Recognizing an arginine-rich surface on an RNase P protein

A surface crowded with positive charge poses a problem of specificity. Arginine and lysine attract carboxylates, but their side chains are flexible and well hydrated, so a binder must also find shapes to fit and polar groups to pair with. The target here is the protein component of ribonuclease P from Microlunatus, and the binder is a 66-residue miniprotein. All structures described are computer models, and every outcome is a prediction drawn from them rather than a measurement.

Target sequence: MLPARLRMRASAEFRATISTGRRIRRSTLMLYVAEPSDAEHSSAAGPRIGLIVGRNVGNAVQRNRVKRRLRHGVARLLEEEPTQARIVIRAFPSAAAGSDRVIEDLSSAWHAGLNEKKRIRP

Starting binder sequence: SERKEAIEAFAAYLKQRFGDDKEEIIKAIKRVARAKGMSEDEIDDYVFIVMFNAYPGEDFDYEYPQ

Folding the sequences together gives this model.
Amino acid sequence: MLPARLRMRASAEFRATISTGRRIRRSTLMLYVAEPSDAEHSSAAGPRIGLIVGRNVGNAVQRNRVKRRLRHGVARLLEEEPTQARIVIRAFPSAAAGSDRVIEDLSSAWHAGLNEKKRIRP
Amino acid sequence: SERKEAIEAFAAYLKQRFGDDKEEIIKAIKRVARAKGMSEDEIDDYVFIVMFNAYPGEDFDYEYPQ
């Protein structure tokens, strides 16, 4: 379960992250990854994680199920790969179809988004 | 960032022009995106970003209306 202190709550945090962040698109979701600002560094510890699961994903039961899967996946990824990044996960309608694809897409996008600035050139 | 400010300004302009008519606002965003030659995936992302700035939600696990 994703700890409450790491959950992004303010609309300003969401807007900043999606407007300025790196965008990594997968079949079931989009990942937005932004680095904390200097002000956020001085006032915040740890990453900030936001979920956007719109009505186009499904009914309330389907949306809650997608949210739970994403929170669980993020919690595991944070244990494996600590970060201070601001991350928003936007689910697409296809996220309602199955948990395996969502988990794969989240992990793939997470690694791509957090390692882009550290790309190794041959 | 300049991109963030531009998106915020565009969202504010659309709300001023169209009020709360979200269907007309979305149509206007799509017309601009198509005029700029965006692909359908780019249009989807652009509409999402502009609408999110125009109508931010209040929930901690954000539900964004389409």

In the starting model, the binder's first helix lies against target Ala16, Ser19 and Thr20. Its third helix presents Asp41, Asp44 and Asp45 to a cluster of target arginines, Arg23, Arg25 and Arg90. Further along that helix, binder Phe48 and Phe52 meet a largely nonpolar patch formed by target Phe14, Ile18, Tyr32 and Ile52. The binder's C-terminal tail then continues across the surface. Each variant makes replacements in the running best, initially this design, and is compared with it.

The variant E42D, N53H, P65D is predicted to improve binding. In the binder's tail, Asp65 forms a salt bridge with target Arg7, where proline had no lasting contact. On the third helix, Asp42 only grazes target Arg23, while His53 keeps the asparagine's contact with target Arg15 but lacks its hydrogen bond to Ser19. Binder Glu63 also gains a salt bridge to target Arg71. Better charge pairing along the tail may explain the gain, although no replacement can be credited alone. All three enter the running best.

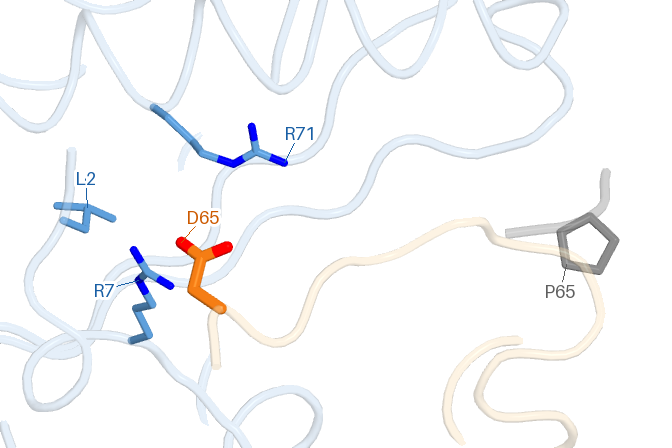
P65D beside target Arg7 and Arg71, with the old side chain in gray, the new one in orange and target residues in blue. In every panel, a dashed line is a polar contact in that particular model; the description keeps to bonds found in a majority of the models.

Combining D45Y, E58F and E63Q is predicted to be severely damaging, and no reliable complex emerges. Binder Asp45 had bridged target Arg23 and Arg90 and hydrogen-bonded to Tyr32, and Glu63 had paired with target Arg71; Glu58, in the tail, had no stable partner. Neither tyrosine nor glutamine can supply a salt bridge, so lost charge pairing is a plausible cause. The running best stands.

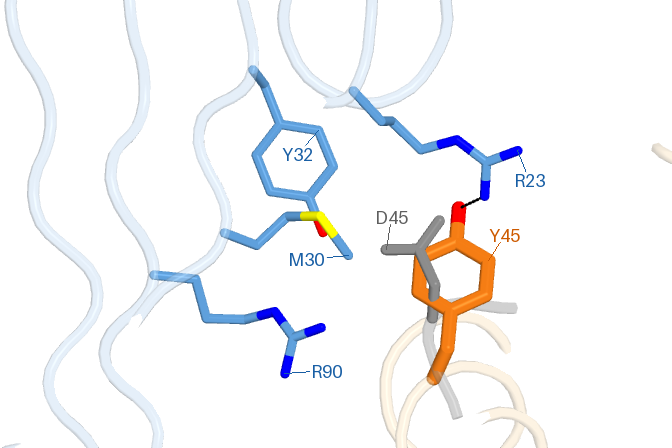
D45Y with target Arg23, Met30, Tyr32 and Arg90.

With K4R and I49V, the predicted effect is positive. On the binder's first helix, Arg4 keeps lysine's contact with target Ala16 and also reaches Ser19. On the third, the smaller Val49 touches target Ile18 and Ser19 just as isoleucine did. Binder Asp45 loses its salt bridge to target Arg90, so the contacts offer no clear reason for the improvement. Both replacements are carried forward.

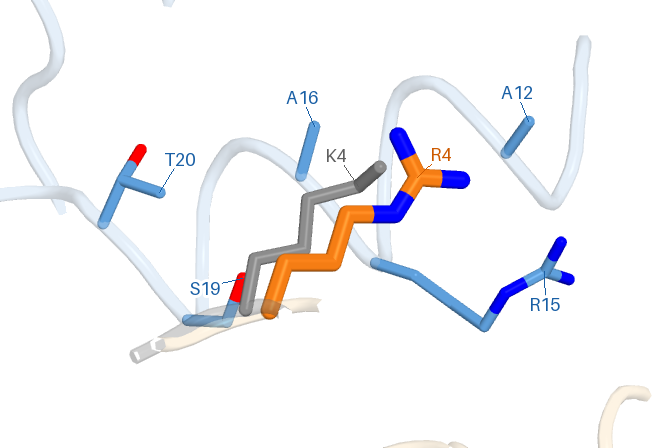
K4R near target Arg15, Ala16 and Ser19.

R4E, D44A and F52L together score far below the running best and are set aside. The model cannot place this binder with confidence. Alanine removes the carboxylate that joined binder position 44 to target Arg25 and Arg90, and leucine replaces a ring that spanned target Phe14, Arg15, Ile18 and Ile52. Either loss could be costly, and the charge reversal next to target Ala16 cannot be judged separately.

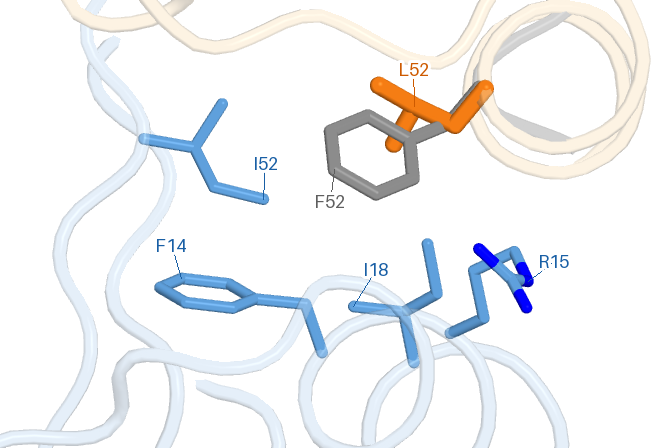
F52L among target Phe14, Arg15, Ile18 and Ile52.

The pair D41S and F48W is predicted to be strongly deleterious, again leaving the binding mode uncertain. Binder Asp41 had rested against target Arg25, and Phe48 against target Ile52 and Arg90. Serine gives up a negative charge beside the arginine cluster, while tryptophan may be too bulky for the space phenylalanine occupies. Neither is kept.

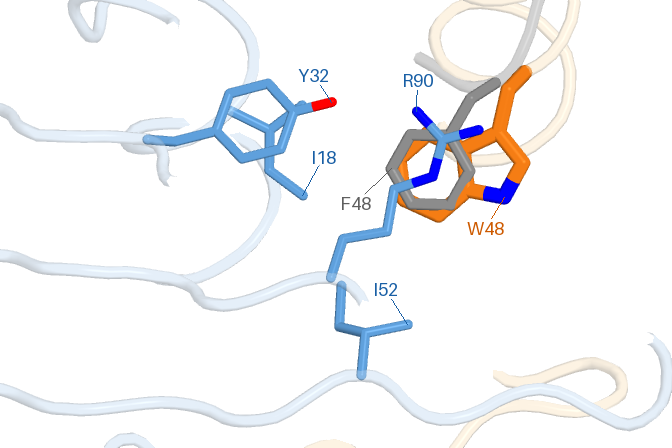
F48W with target Ile18, Tyr32, Ile52 and Arg90.

When R4Y accompanies F48W, the variant is predicted to impair binding greatly. Binder Tyr4 hydrogen-bonds to target Arg15, and Trp48 adds target Ile18 to the phenylalanine's contacts. Despite these and other gains, binder Asp41 leaves target Arg25, and Asp44 loses its bridge to Arg90. The larger ring may disturb the seating of the third helix, which would fit both Trp48 variants, though neither isolates it. The running best is unchanged.

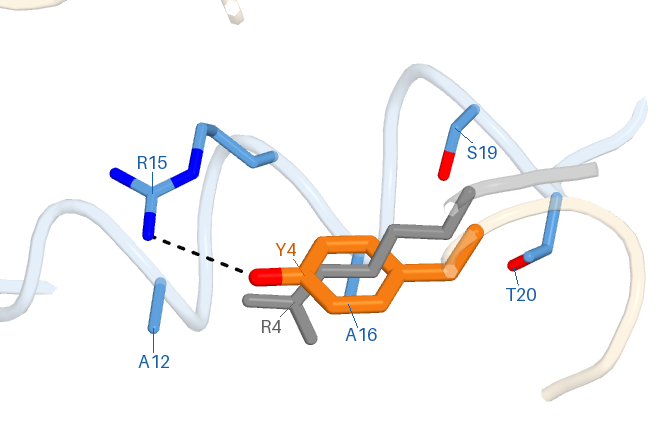
R4Y near target Arg15, Ala16 and Ser19.

V49M, D59W and D65E give a negative predicted effect and are dropped. Binder Met49 meets the same target residues as valine, Ile18 and Ser19. In the tail, Trp59 merely brushes target Ile52 where aspartate brushed Gly54 and Arg55, and position 65 has no persistent contact before or after. Meanwhile binder Arg4 loses target Ala16, and Ile7 loses Ser19. The longer methionine may nudge the first helix away.

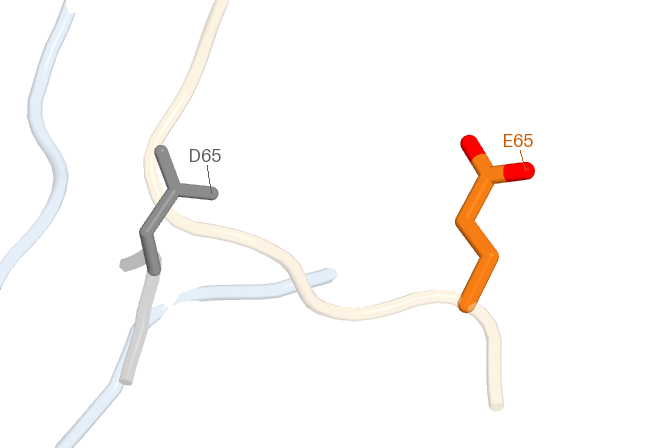
D65E, with no target residue close enough to be drawn.

The variant I7V, Y62F scores below the running best and is not retained. Shortening binder Ile7 by one carbon removes its contact with target Ser19. In the tail, Phe62 keeps tyrosine's contact with target Ile52 and adds Phe14. The lost packing on the first helix seems the likelier cause, but the missing tyrosine hydroxyl cannot be excluded.

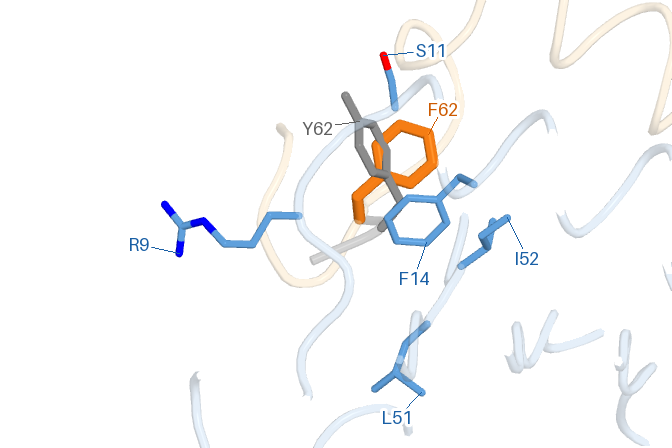
Y62F beside target Phe14, Leu51 and Ile52.

On its own, R4L is predicted to be advantageous. Binder Leu4 keeps the contact with target Ala16 and gives up the one with Ser19, which now hydrogen-bonds to binder His53. Binder Asp61 also gains contact with target Arg63. Leucine probably suits the alanine's methyl group, and it removes a positive charge from the vicinity of a positive surface. This variant becomes the running best.

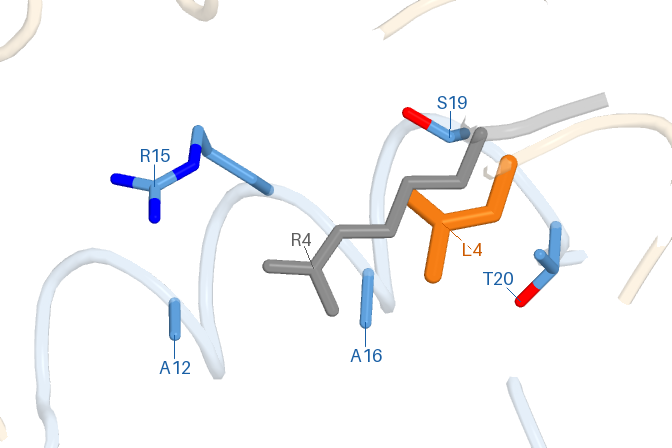
R4L near target Arg15, Ala16 and Ser19.

L4W, D44E and E63P in combination are predicted to be deleterious. Binder Trp4 covers target Arg15 as well as Ala16, and Glu44 preserves aspartate's bridges to target Arg25 and Arg90. Pro63, however, has neither the carboxylate that paired with target Arg71 nor a backbone NH, and the main-chain hydrogen bond to target Leu51 disappears. Binder residues 59 and 60 also release target Arg55 and Gly54, and His53 loses its bond to Ser19. A loosened tail may be responsible, and the variant is discarded.

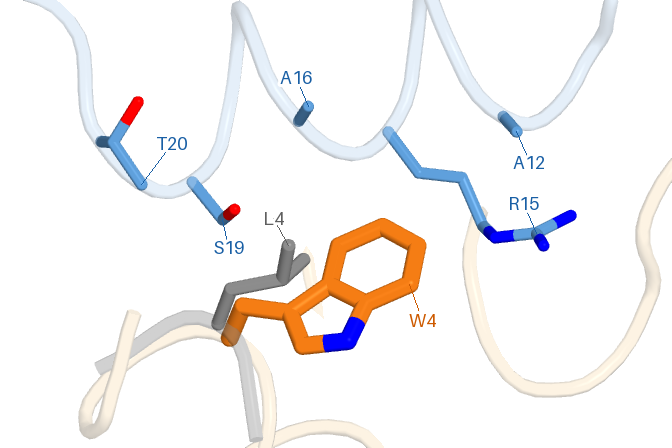
L4W near target Arg15, Ala16 and Ser19.

The single replacement Y64F is predicted to be neutral. This tail residue of the binder still lies against target Met8 and now also touches Arg9, suggesting that the hydroxyl contributes little. The running best keeps its tyrosine.

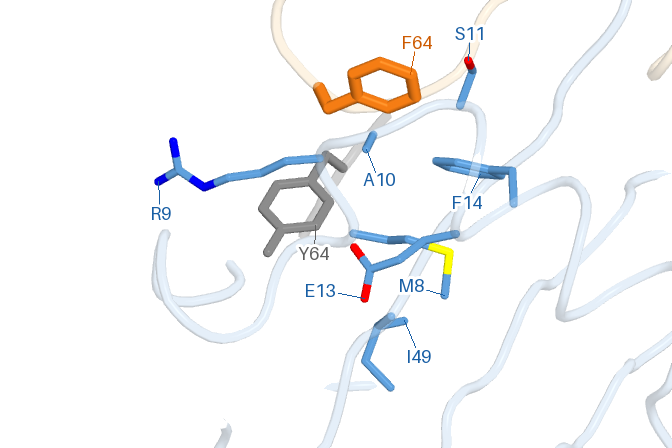
Y64F beside target Met8, Arg9 and Phe14.

F48M, also made alone, is predicted to be highly damaging. Binder Met48 still touches target Arg90 and reaches Ile18 and Tyr32, but it loses target Ile52, and binder Phe60 loses target Gly54. A flexible thioether apparently cannot stand in for a flat, rigid ring between an isoleucine and an arginine. Taken with the tryptophan variants, this suggests that the site selects for phenylalanine's particular size and shape. Phe48 stays.

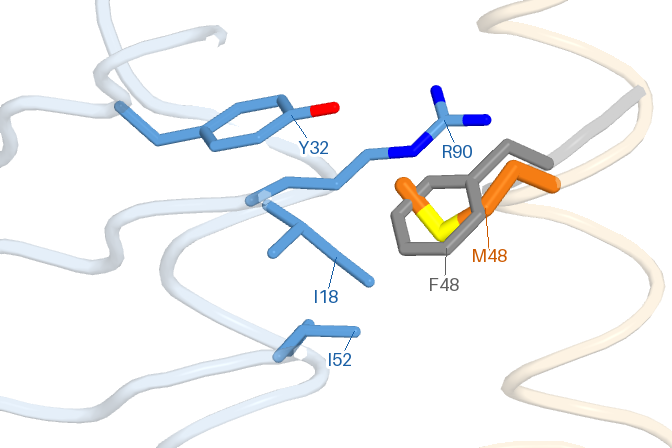
F48M with target Ile18, Tyr32, Ile52 and Arg90.

For L4D, V49L and D61S, the predicted effect is strongly negative, with no dependable docking arrangement. Binder Asp61 had formed salt bridges with target Arg63 and Lys67 and a main-chain hydrogen bond with Val53. Serine could keep the backbone bond but not the charge pairs. Aspartate also sets a charge against target Ala16, and leucine changes the shape facing target Ile18. Any of these could contribute, and none is adopted.

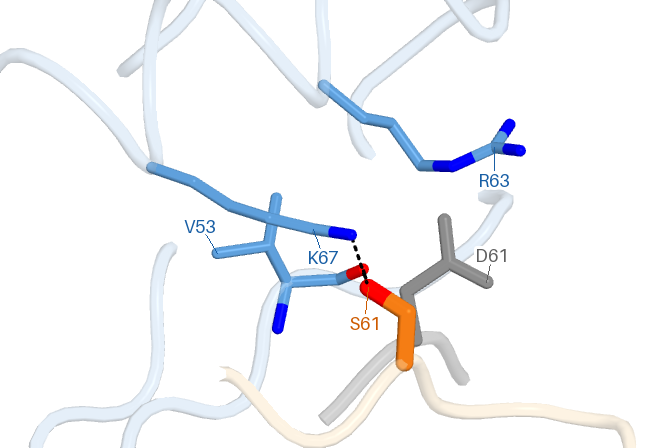
D61S with target Val53, Arg63 and Lys67.

The variant D44E, D59N, Y64D is predicted to be beneficial. Binder Asp64 leaves the tyrosine's place on target Met8, forming a salt bridge with target Arg71 and a backbone hydrogen bond to Arg7. Glu44 maintains the bridges to target Arg25 and Arg90. There are losses too: Asn59 gives up aspartate's salt bridge and backbone bond to target Arg55, binder Phe60 leaves target Gly54, and Glu63 loses its backbone bond to target Leu51. The new anchor at position 64 may outweigh these, though it is not tested alone. All three join the running best.

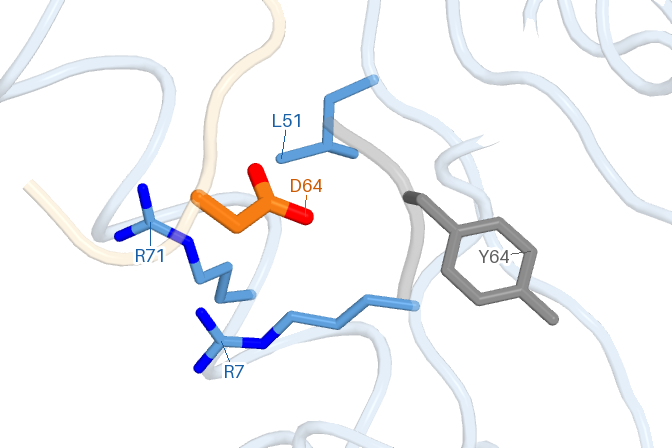
Y64D beside target Arg7, Leu51 and Arg71.

Introducing V49F, H53Y and D65W is predicted to impair binding severely, and the complex is no longer well defined. Binder Val49 had fitted against target Ile18 and Ser19, and His53 had touched target Arg15 and hydrogen-bonded to Ser19. Larger rings at both positions may crowd this target helix. Tryptophan also removes a tail charge that only skirted target Arg7. The running best remains.

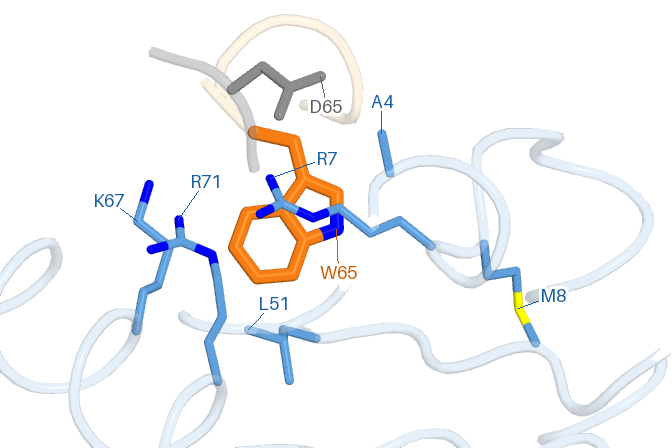
D65W near target Arg7, Lys67 and Arg71.

D42N, Y62F and D65Q are predicted to be tolerated, scoring about level with the running best, which is kept. Binder Asn42 remains marginal to target Arg23, and Phe62 lies on target Phe14 as tyrosine did. Gln65 loses a faint contact with target Arg7, which pairs instead with binder Glu63. Peripheral carboxylates thus appear dispensable. The result also hints that I7V was the costly replacement in the earlier Y62F variant, although the backgrounds differ.

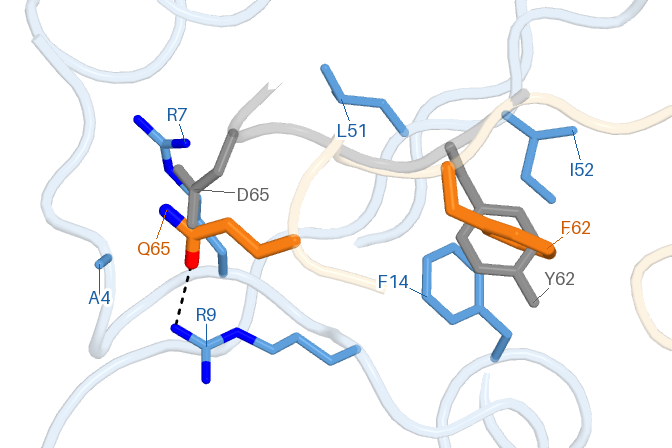
Y62F and D65Q near target Arg7, Phe14 and Ile52.

With L4M, F52M and E63Q, the variant scores below the running best and is set aside. Binder Met4 touches target Ala16 and Ser19, and Gln63 gives up only glancing contacts with target Lys67 and Arg71. The largest change is at binder position 52, where methionine keeps target Ile18 but loses Phe14, Arg15 and Ile52. That lost coverage is the most likely cause, and a new backbone bond from binder Gly57 to target Ser11 does not appear to compensate.

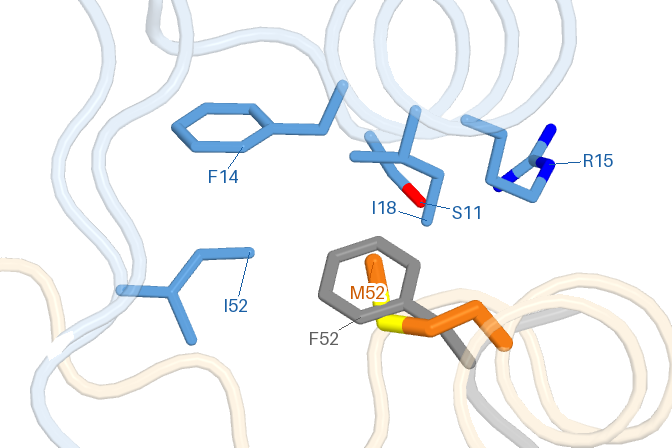
F52M among target Phe14, Arg15, Ile18 and Ile52.

The overall best is the design reached with D44E, D59N and Y64D, which also carries Leu4, Asp42, Val49, His53 and Asp65. It has a confidently modeled interface and is predicted to bind far better than the starting design.

Final binder sequence: SERLEAIEAFAAYLKQRFGDDKEEIIKAIKRVARAKGMSEDDIEDYVFVVMFHAYPGENFDYEDDQ

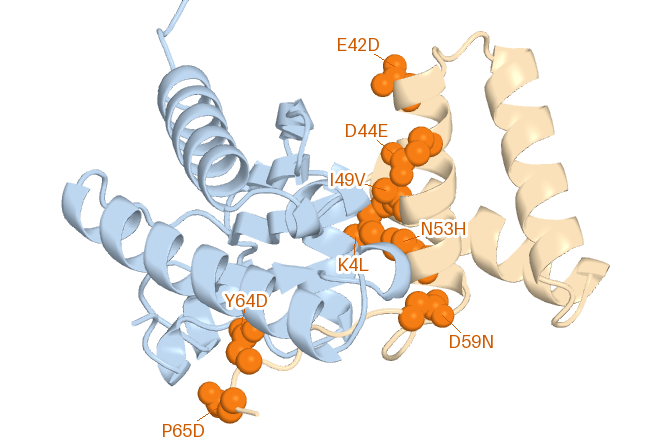
The whole final complex, with the target in pale blue, the binder in pale orange and side chains that differ from the start as orange spheres.

The predictions favor a binder with an aromatic center and well-placed carboxylates on either side. Binder Phe48 lies against target Ile52 and Arg90, and Phe52 covers target Phe14, Arg15, Ile18 and Ile52. Both are best left as phenylalanine, with the most direct evidence at position 48. Acidic residues at binder positions 41, 44 and 45 engage target Arg23, Arg25 and Arg90, with aspartate or glutamate serving at 44. In the tail, Asp61 pairs with target Arg63 and Lys67, Asp64 pairs with target Arg71, and an aromatic ring at 62 rests on target Phe14.

Against the target helix bearing Ala16 and Ser19, the models prefer moderate side chains: binder Leu4, Ile7, Val49 and the hydrogen-bonding His53. They disfavor variants that add bulk at 49 or 53, put proline at 63, or remove carboxylates from the main salt bridges, though these lessons come from combined replacements. Binder positions 42 and 65 accept neutral amides, so negative charge appears most useful where it meets a definite partner.